# Side-chain requirements of a minibinder against FliT

The helical surface of the protein FliT considered here posed a problem of mixed chemistry. Its leucine, valine, methionine and aromatic side chains lay among acidic and basic ones, so a binder had to cover nonpolar patches without stranding the neighbouring charges.

Target sequence: MATLEKQLYDANRAREVLENEVFIQVWADVEQELTKAWQESPARDVEGREKIFLTLQMLRKLHKAIQSTLDSGKLAEKELQHKKTLADRARGIWPQ

Starting 90-residue minibinder: MSKKDIKKLIIAALIALAKALEKGEGEDTVDPEDFKEFFLEEVKKILPELVEEASDIEQAILDSVKGIDKPDKDLDEEHIEWVGEILEEE

Predicted complex (target, then binder):
């Protein structure tokens, strides 16, 4: 219960951030700036291009981590509802 | 909410990830406690005045960094600082 409630709480914050229009735009801008830097880099600058690529990889991993927090909360919400329904049925308090 | 502040938080998170990966040499994933320590330190350097709206984004990042896998090649702090300078052009 406490773990599921914490997952839901964390997911609500993640959702608000991921749906924030300014955050969405800034993230897209950062990704675009890195992509542009990669596109404009000389092909012979293998080390520089690799650094940009690795940075893009980490940026995307970070975004996926925030999305995963949101996704975990969606599962936690469903589990909390299922547990509540089972508890109500066991006590005979609530009809379906 | 300032686009510049959010951009600085993203850069701080990338620097903190690089530092945590360097400290955890040989590990397959980021240690969340190392990341938290470095991230909060980087936020103080980059955003010396804490903005209340940014605190939700900061906390969302902290909540979410749990075992991010290492990239295919070594990534170090100097690398990310260089990229951060490119991103902070205004």
């Amino acid at each position: 219960m406490a773990t599921l409630e914490k997952q839901l709480y964390d997911a609500n914050r993640a959702r608000e951030v991921l749906e924030n229009e300014v955050f969405i735009q800034v993230w897209a801008d950062v990704e675009q700036e890195l992509t542009k830097a990669w596109q404009e880099s000389p092909a012979r600058d293998v080390e520089g291009r690799e650094k940009i690529f690795l940075t893009l990889q980490m940026l995307r991993k970070l975004h996926k981590a925030i999305q995963s927090t949101l996704d975990s909360g969606k599962l936690a919400e469903k589990e909390l509802q299922h547990k509540k329904t089972l508890a109500d049925r066991a006590r005979g308090i609530w009809p379906q | 909410m300032s686009k510049k502040d959010i951009k600085k938080l993203i850069i701080a998170a990338l620097i903190a990830l690089a530092k945590a990966l360097e400290k955890g040499e040989g590990e397959d994933t980021v240690d969340p406690e190392d990341f938290k320590e470095f991230f909060l330190e980087e936020v103080k350097k980059i955003l010396p005045e804490l903005v209340e709206e940014a605190s939700d984004i900061e906390q969302a990042i902290l909540d979410s960094v749990k075992g991010i896998d290492k990239p295919d090649k070594d990534l170090d702090e100097e690398h990310i600082e260089w990229v951060g300078e490119i991103l902070e052009e205004e």

All structures and binding outcomes were computed rather than measured. Each variant was built on, and compared with, the best design up to that point, termed the template. Mutations always refer to the binder, and FliT residues are marked as the target's.

In the starting model, binder helix 1 lay against target F23, V26, W27, M58 and L59. Helix 4 reached target R13, V17 and the stretch from A65 to T69, while helix 5 and the preceding loop covered the region from K51 to M58.

## D63E, I68E and D72E

The predicted effect of D63E, I68E and D72E was to reduce binding sharply, and the template was retained. The complex could not be modelled reliably. In the template, D63 formed a salt bridge with target R13 beside the like-charged D10, I68 rested against target K61 and A65, and D72 was peripheral. Lengthening an acid between opposing charges, or charging a nonpolar contact, could each have been costly.

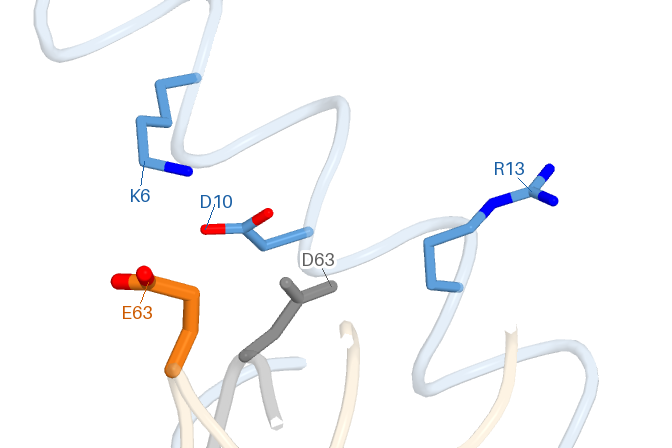
D63E beside target K6, D10 and R13, with the old side chain gray, the new one orange and target residues blue. Here and below, any dashes link polar atoms that lie close in one sampled model; the text goes by what most predictions agree on, which may be fewer bonds.

## K7T, A13L, A60M and D69E

Together, K7T, A13L, A60M and D69E lowered predicted affinity and were discarded. In helix 1, L13 reached target L62, but T7 gave up the lysine's salt bridge to target E33. In helix 4, M60 extended the alanine's contacts with target R13 and V17 to A14 and I66, while I57 lost target V17 and F23. E69 remained marginal. The bulkier methionine may have displaced its helix, trading old contacts for new.

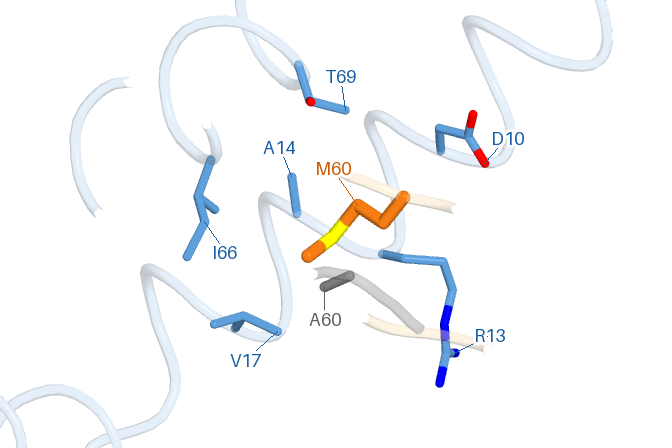
A60M with target D10, R13, A14, V17, I66 and T69.

## D63E, S64T and P71V

The combination of D63E, S64T and P71V appeared highly unfavorable to predicted binding and was not kept. E63 lacked the salt bridge to target R13. T64 touched target T69 but lost the serine's hydrogen bond to it and its contacts with A65 and I66. In the loop, V71 only grazed target M58, against which proline had rested. Every mutation weakened a contact, so none could be singled out.

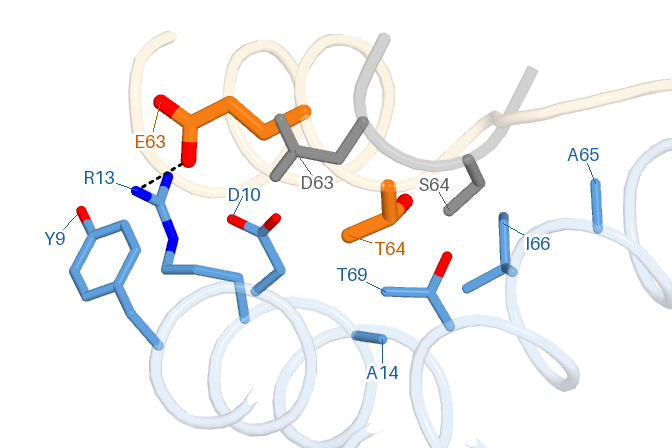
S64T and D63E with target Y9, D10, R13, A14, A65, I66 and T69.

## D56E, I61V and S64T

The D56E, I61V and S64T variant lost much of its predicted affinity, leaving the template unchanged. Locally, these helix 4 mutations looked benign: E56 escaped the like charge of target E16, V61 met target I66, and T64 hydrogen-bonded to target A65 and T69. However, I57 and A60 both left target V17. The contacts did not clearly account for so large a loss.

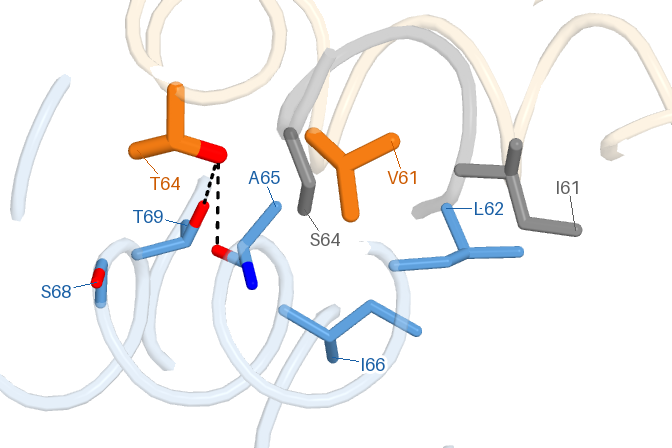
S64T and I61V with target L62, A65, I66, S68 and T69.

## I6V, Q59D and K70P

I6V, Q59D and K70P did essentially nothing to predicted binding and were not adopted. The smaller V6 preserved the contacts with target V22, F23 and V26. D59 stayed against target R13 and added Y9, though near the acidic D10, and position 70 remained peripheral. I57 and A60 again left target V17, suggesting that this loss could be tolerated.

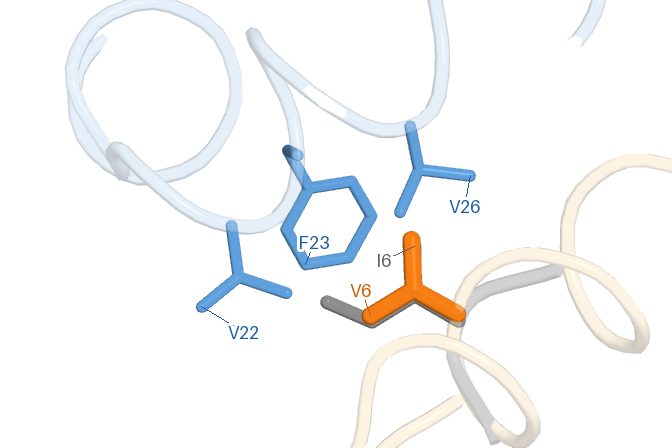
I6V with target V22, F23 and V26.

## D5E, G67N, D74G and E90Q

Introducing D5E, G67N, D74G and E90Q raised predicted affinity, and this variant became the template. Where glycine had made no lasting contact at the end of helix 4, N67 lay against target A65 and S68 and hydrogen-bonded to the A65 backbone and to T69. An amide, being both donor and acceptor, suited this polar patch. Q90 settled against target E33, which glutamate would presumably have repelled. E5 and G74 made little or no contact. The amides were plausible contributors, although neither was tested alone.

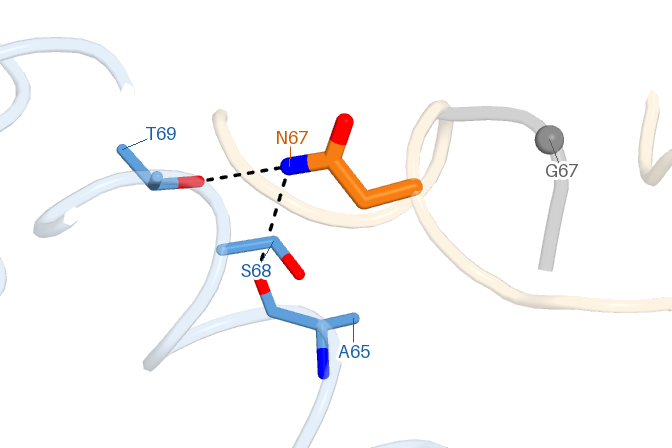
G67N with target A65, S68 and T69, the old binder superimposed on the new pose.

## I6V, K73V and H79D

I6V, K73V and H79D proved favorable to predicted binding and were carried into the template. In helix 5, H79 had simply rested against target K51, whereas D79 added a salt bridge to it. V73 surrendered the loop's salt bridge to target E50 but kept a nonpolar contact with L54. V6 held target F23 and V26 while releasing V22. Since I6V had also appeared in a neutral variant, the gain more probably arose at position 73 or 79.

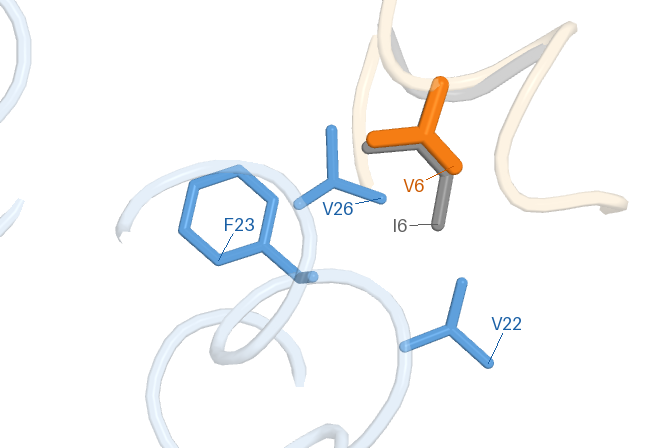
I6V with target V22, F23 and V26.

## M1F, D56T, D63S and I68M

The M1F, D56T, D63S and I68M variant lost predicted affinity and was set aside. F1 only brushed the target, T56 shifted from target R13 to E16, and M68 fitted more closely than isoleucine against target K61, L62 and A65. However, S63 could not form the salt bridge to target R13, and N67 lost its bond to the target A65 backbone. These polar losses may have outweighed the added packing.

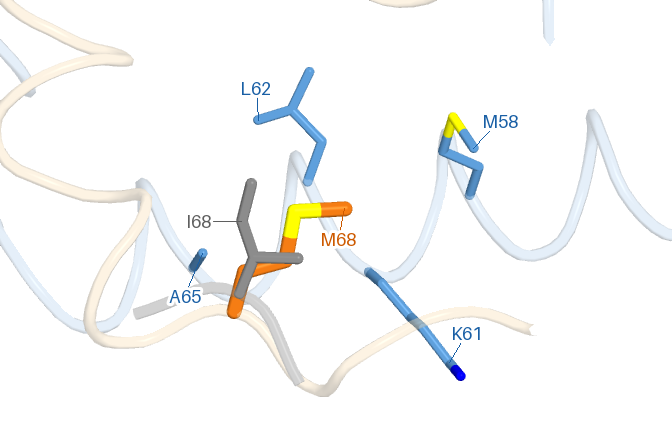
I68M with target M58, K61, L62 and A65.

## K7G, D79S and L87R

The computed effect of K7G, D79S and L87R was a severe reduction in binding, so the template stood. No dependable complex emerged. The mutations removed the side chains that paired with target E33 and K51, and put a charge where L87 had covered target V30 and L34. Glycine might also have destabilized helix 1.

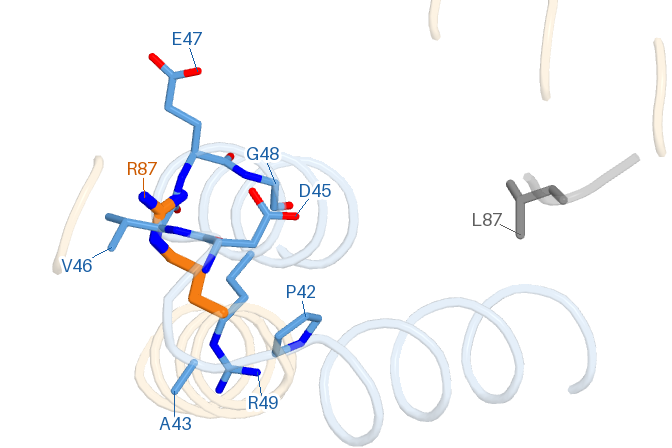
L87R with target P42, A43, D45, V46, E47, G48 and R49, the variant superimposed on the earlier design's pose.

## S2T, V6Y, D69W and Q90H

S2T, V6Y, D69W and Q90H greatly lowered predicted affinity and were rejected. T2 stayed marginal, and Y6 added target V22 to the valine's contacts. W69, however, lost the aspartate's salt bridge to target K64 and most contact with K61, while H90 left target E33. N67 also lost its hydrogen bonds. An indole was probably a poor substitute for an acid beside these lysines.

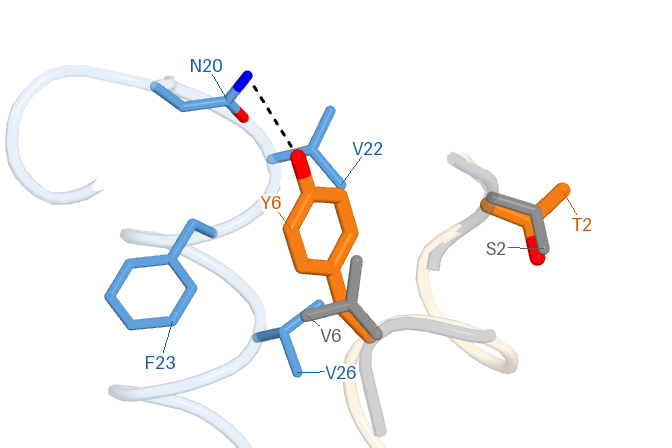
V6Y and S2T with target N20, V22, F23 and V26.

## K3H, Q59D, A60W and D63K

Placed in the template, K3H, Q59D, A60W and D63K were predicted to be strongly unfavorable and were dropped. H3 exchanged contact with target Q25 for a hydrogen bond to D29, and D59 moved from target R13 to pair with K6. W60 spread across target D10, R13, A14, V17 and I66, while K63 lost the salt bridge to R13. Crowding and charge reversal may both have unsettled helix 4.

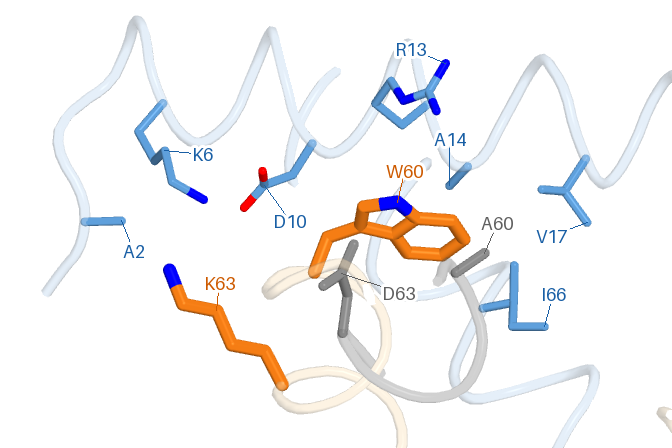
A60W and D63K with target A2, K6, D10, R13, A14, V17 and I66, the old binder superimposed on the new pose.

## L17I, L75K and V83D

The L17I, L75K and V83D variant suffered a large loss of predicted affinity and was not retained. Its position on the target was uncertain. Previously, L17 had touched target M58, L75 had nestled among target K51, L54, T55 and M58, and V83 had covered target T55. Burying new charges in this patch seemed a likelier cause than exchanging leucine for its isomer.

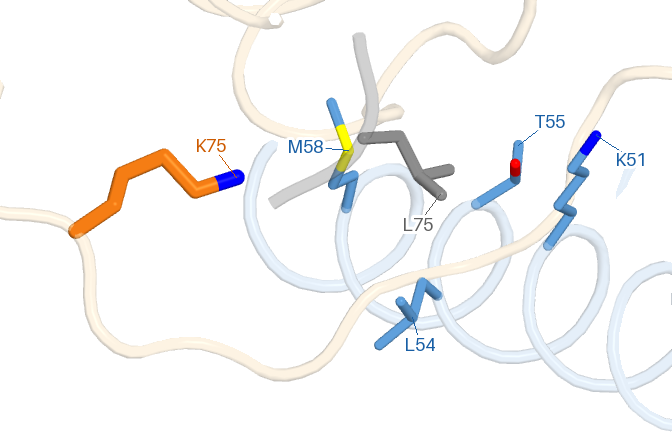
L75K with target K51, L54, T55 and M58, the variant superimposed on the earlier design's pose.

## L14N, L17N, I68E and D79Q

L14N, L17N, I68E and D79Q were predicted to reduce binding drastically, and the template remained. No credible binding mode was found. The asparagines replaced helix 1 leucines that had covered target M58 and L59, whose side chains offer amides little compensation for leaving water. Q79 also lacked the charge to pair with target K51, and E68 made a lightly engaged nonpolar position acidic.

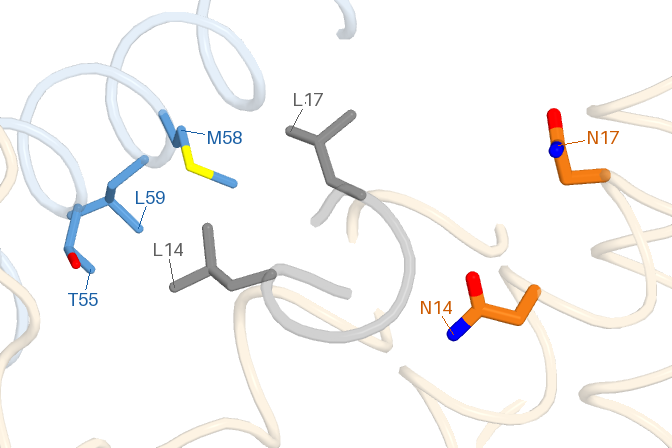
L14N and L17N with target T55, M58 and L59, the variant superimposed on the earlier design's pose.

## L17I, Q59D and L62A

L17I, Q59D and L62A left predicted affinity about the same and were not carried forward. I17 kept target M58 and added target L62, consistent with a need for nonpolar character more than for leucine itself. D59 loosened the contact with target R13, and binder position 62 stayed outside the interface. D63 lost its salt bridge to target R13, so that interaction was apparently not indispensable.

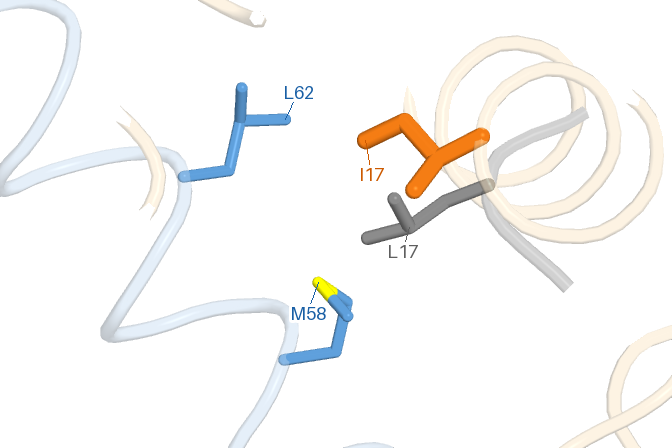
L17I with target M58 and L62.

## Q59D, D69E, V73I and W82D

The set of Q59D, D69E, V73I and W82D seemed unfavorable to predicted binding and was discarded. D59 and I73 retained target R13 and L54, respectively, and E69 added a salt bridge with target K61 to that with K64. D82 paired with target K51 but forfeited the tryptophan's cover of target G48 and I52. The new ion pairs probably could not replace that broad aromatic surface.

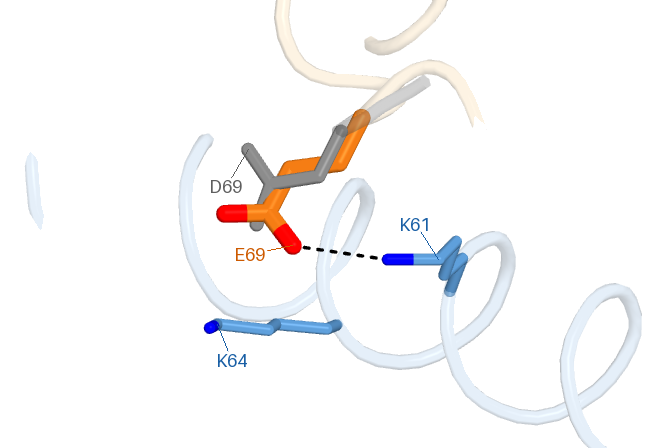
D69E with target K61 and K64.

## L17M, D63G, L75A and L87R

The L17M, D63G, L75A and L87R variant fell far below the template in predicted affinity and was rejected. M17 kept target M58 and reached target L62, but G63 lost the salt bridge to target R13. Neither A75 nor R87 stayed in contact, abandoning the patches around target L54 and L34. Alanine was presumably too short, and arginine too polar, to replace these leucines.

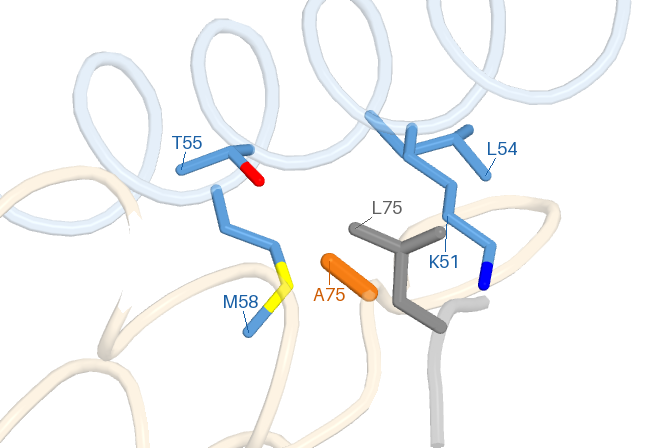
L75A with target K51, L54, T55 and M58.

## I10V, I57S and D63P

The predicted result of I10V, I57S and D63P was much weaker binding, and the template was kept. The complex could not be placed with confidence. V10 shortened the side chain facing target W27, and S57 put a hydroxyl where isoleucine had met target V17 and F23. P63 removed the partner of target R13 and, lacking a backbone amide hydrogen, may have distorted helix 4.

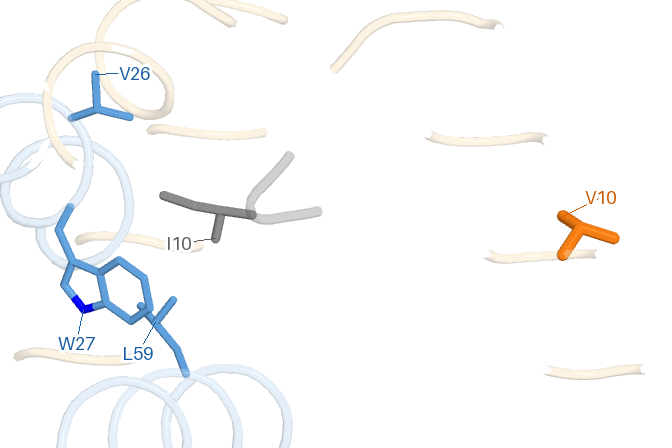
I10V with target V26, W27 and L59, the variant superimposed on the earlier design's pose.

## The resulting design and the preferences of FliT

The best design combined D5E, G67N, D74G and E90Q with I6V, K73V and H79D. It was predicted to bind better than the starting design, through a confidently modelled interface.

Final sequence: MSKKEVKKLIIAALIALAKALEKGEGEDTVDPEDFKEFFLEEVKKILPELVEEASDIEQAILDSVKNIDKPDVGLDEEDIEWVGEILEEQ

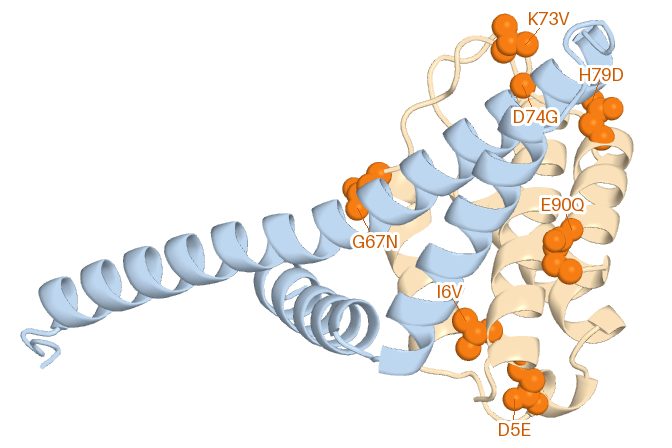
The whole final complex, with the target pale blue, the binder pale orange and side chains that differ from the start as orange spheres.

Because mutations were always combined, the preferences at single positions remained inferences. The predictions favored a nonpolar centre on the binder: V6, I10 and I57 against target F23, V26, W27 and V17; L14 and L17 against target M58 and L59; and V73, L75, I80, W82, V83 and L87 against target I52, L54, T55, M58, V30 and L34. Either valine or isoleucine appeared acceptable at position 6, and either leucine or isoleucine at 17.

Around this centre, the models favored matched polar groups: K7 opposite target E33, acids at 69 and 79 opposite target K64 and K51, a neutral amide at 90, and S64 and N67 bonding to target T69. Helix 4 fared best with a small alanine at 60 and aspartate at 63; every variant altering either position, or S64, was predicted to bind less well. The predictions argued against charging or stripping the nonpolar contacts, placing glycine or proline at helical contact positions, and adding bulk merely to touch more of the target.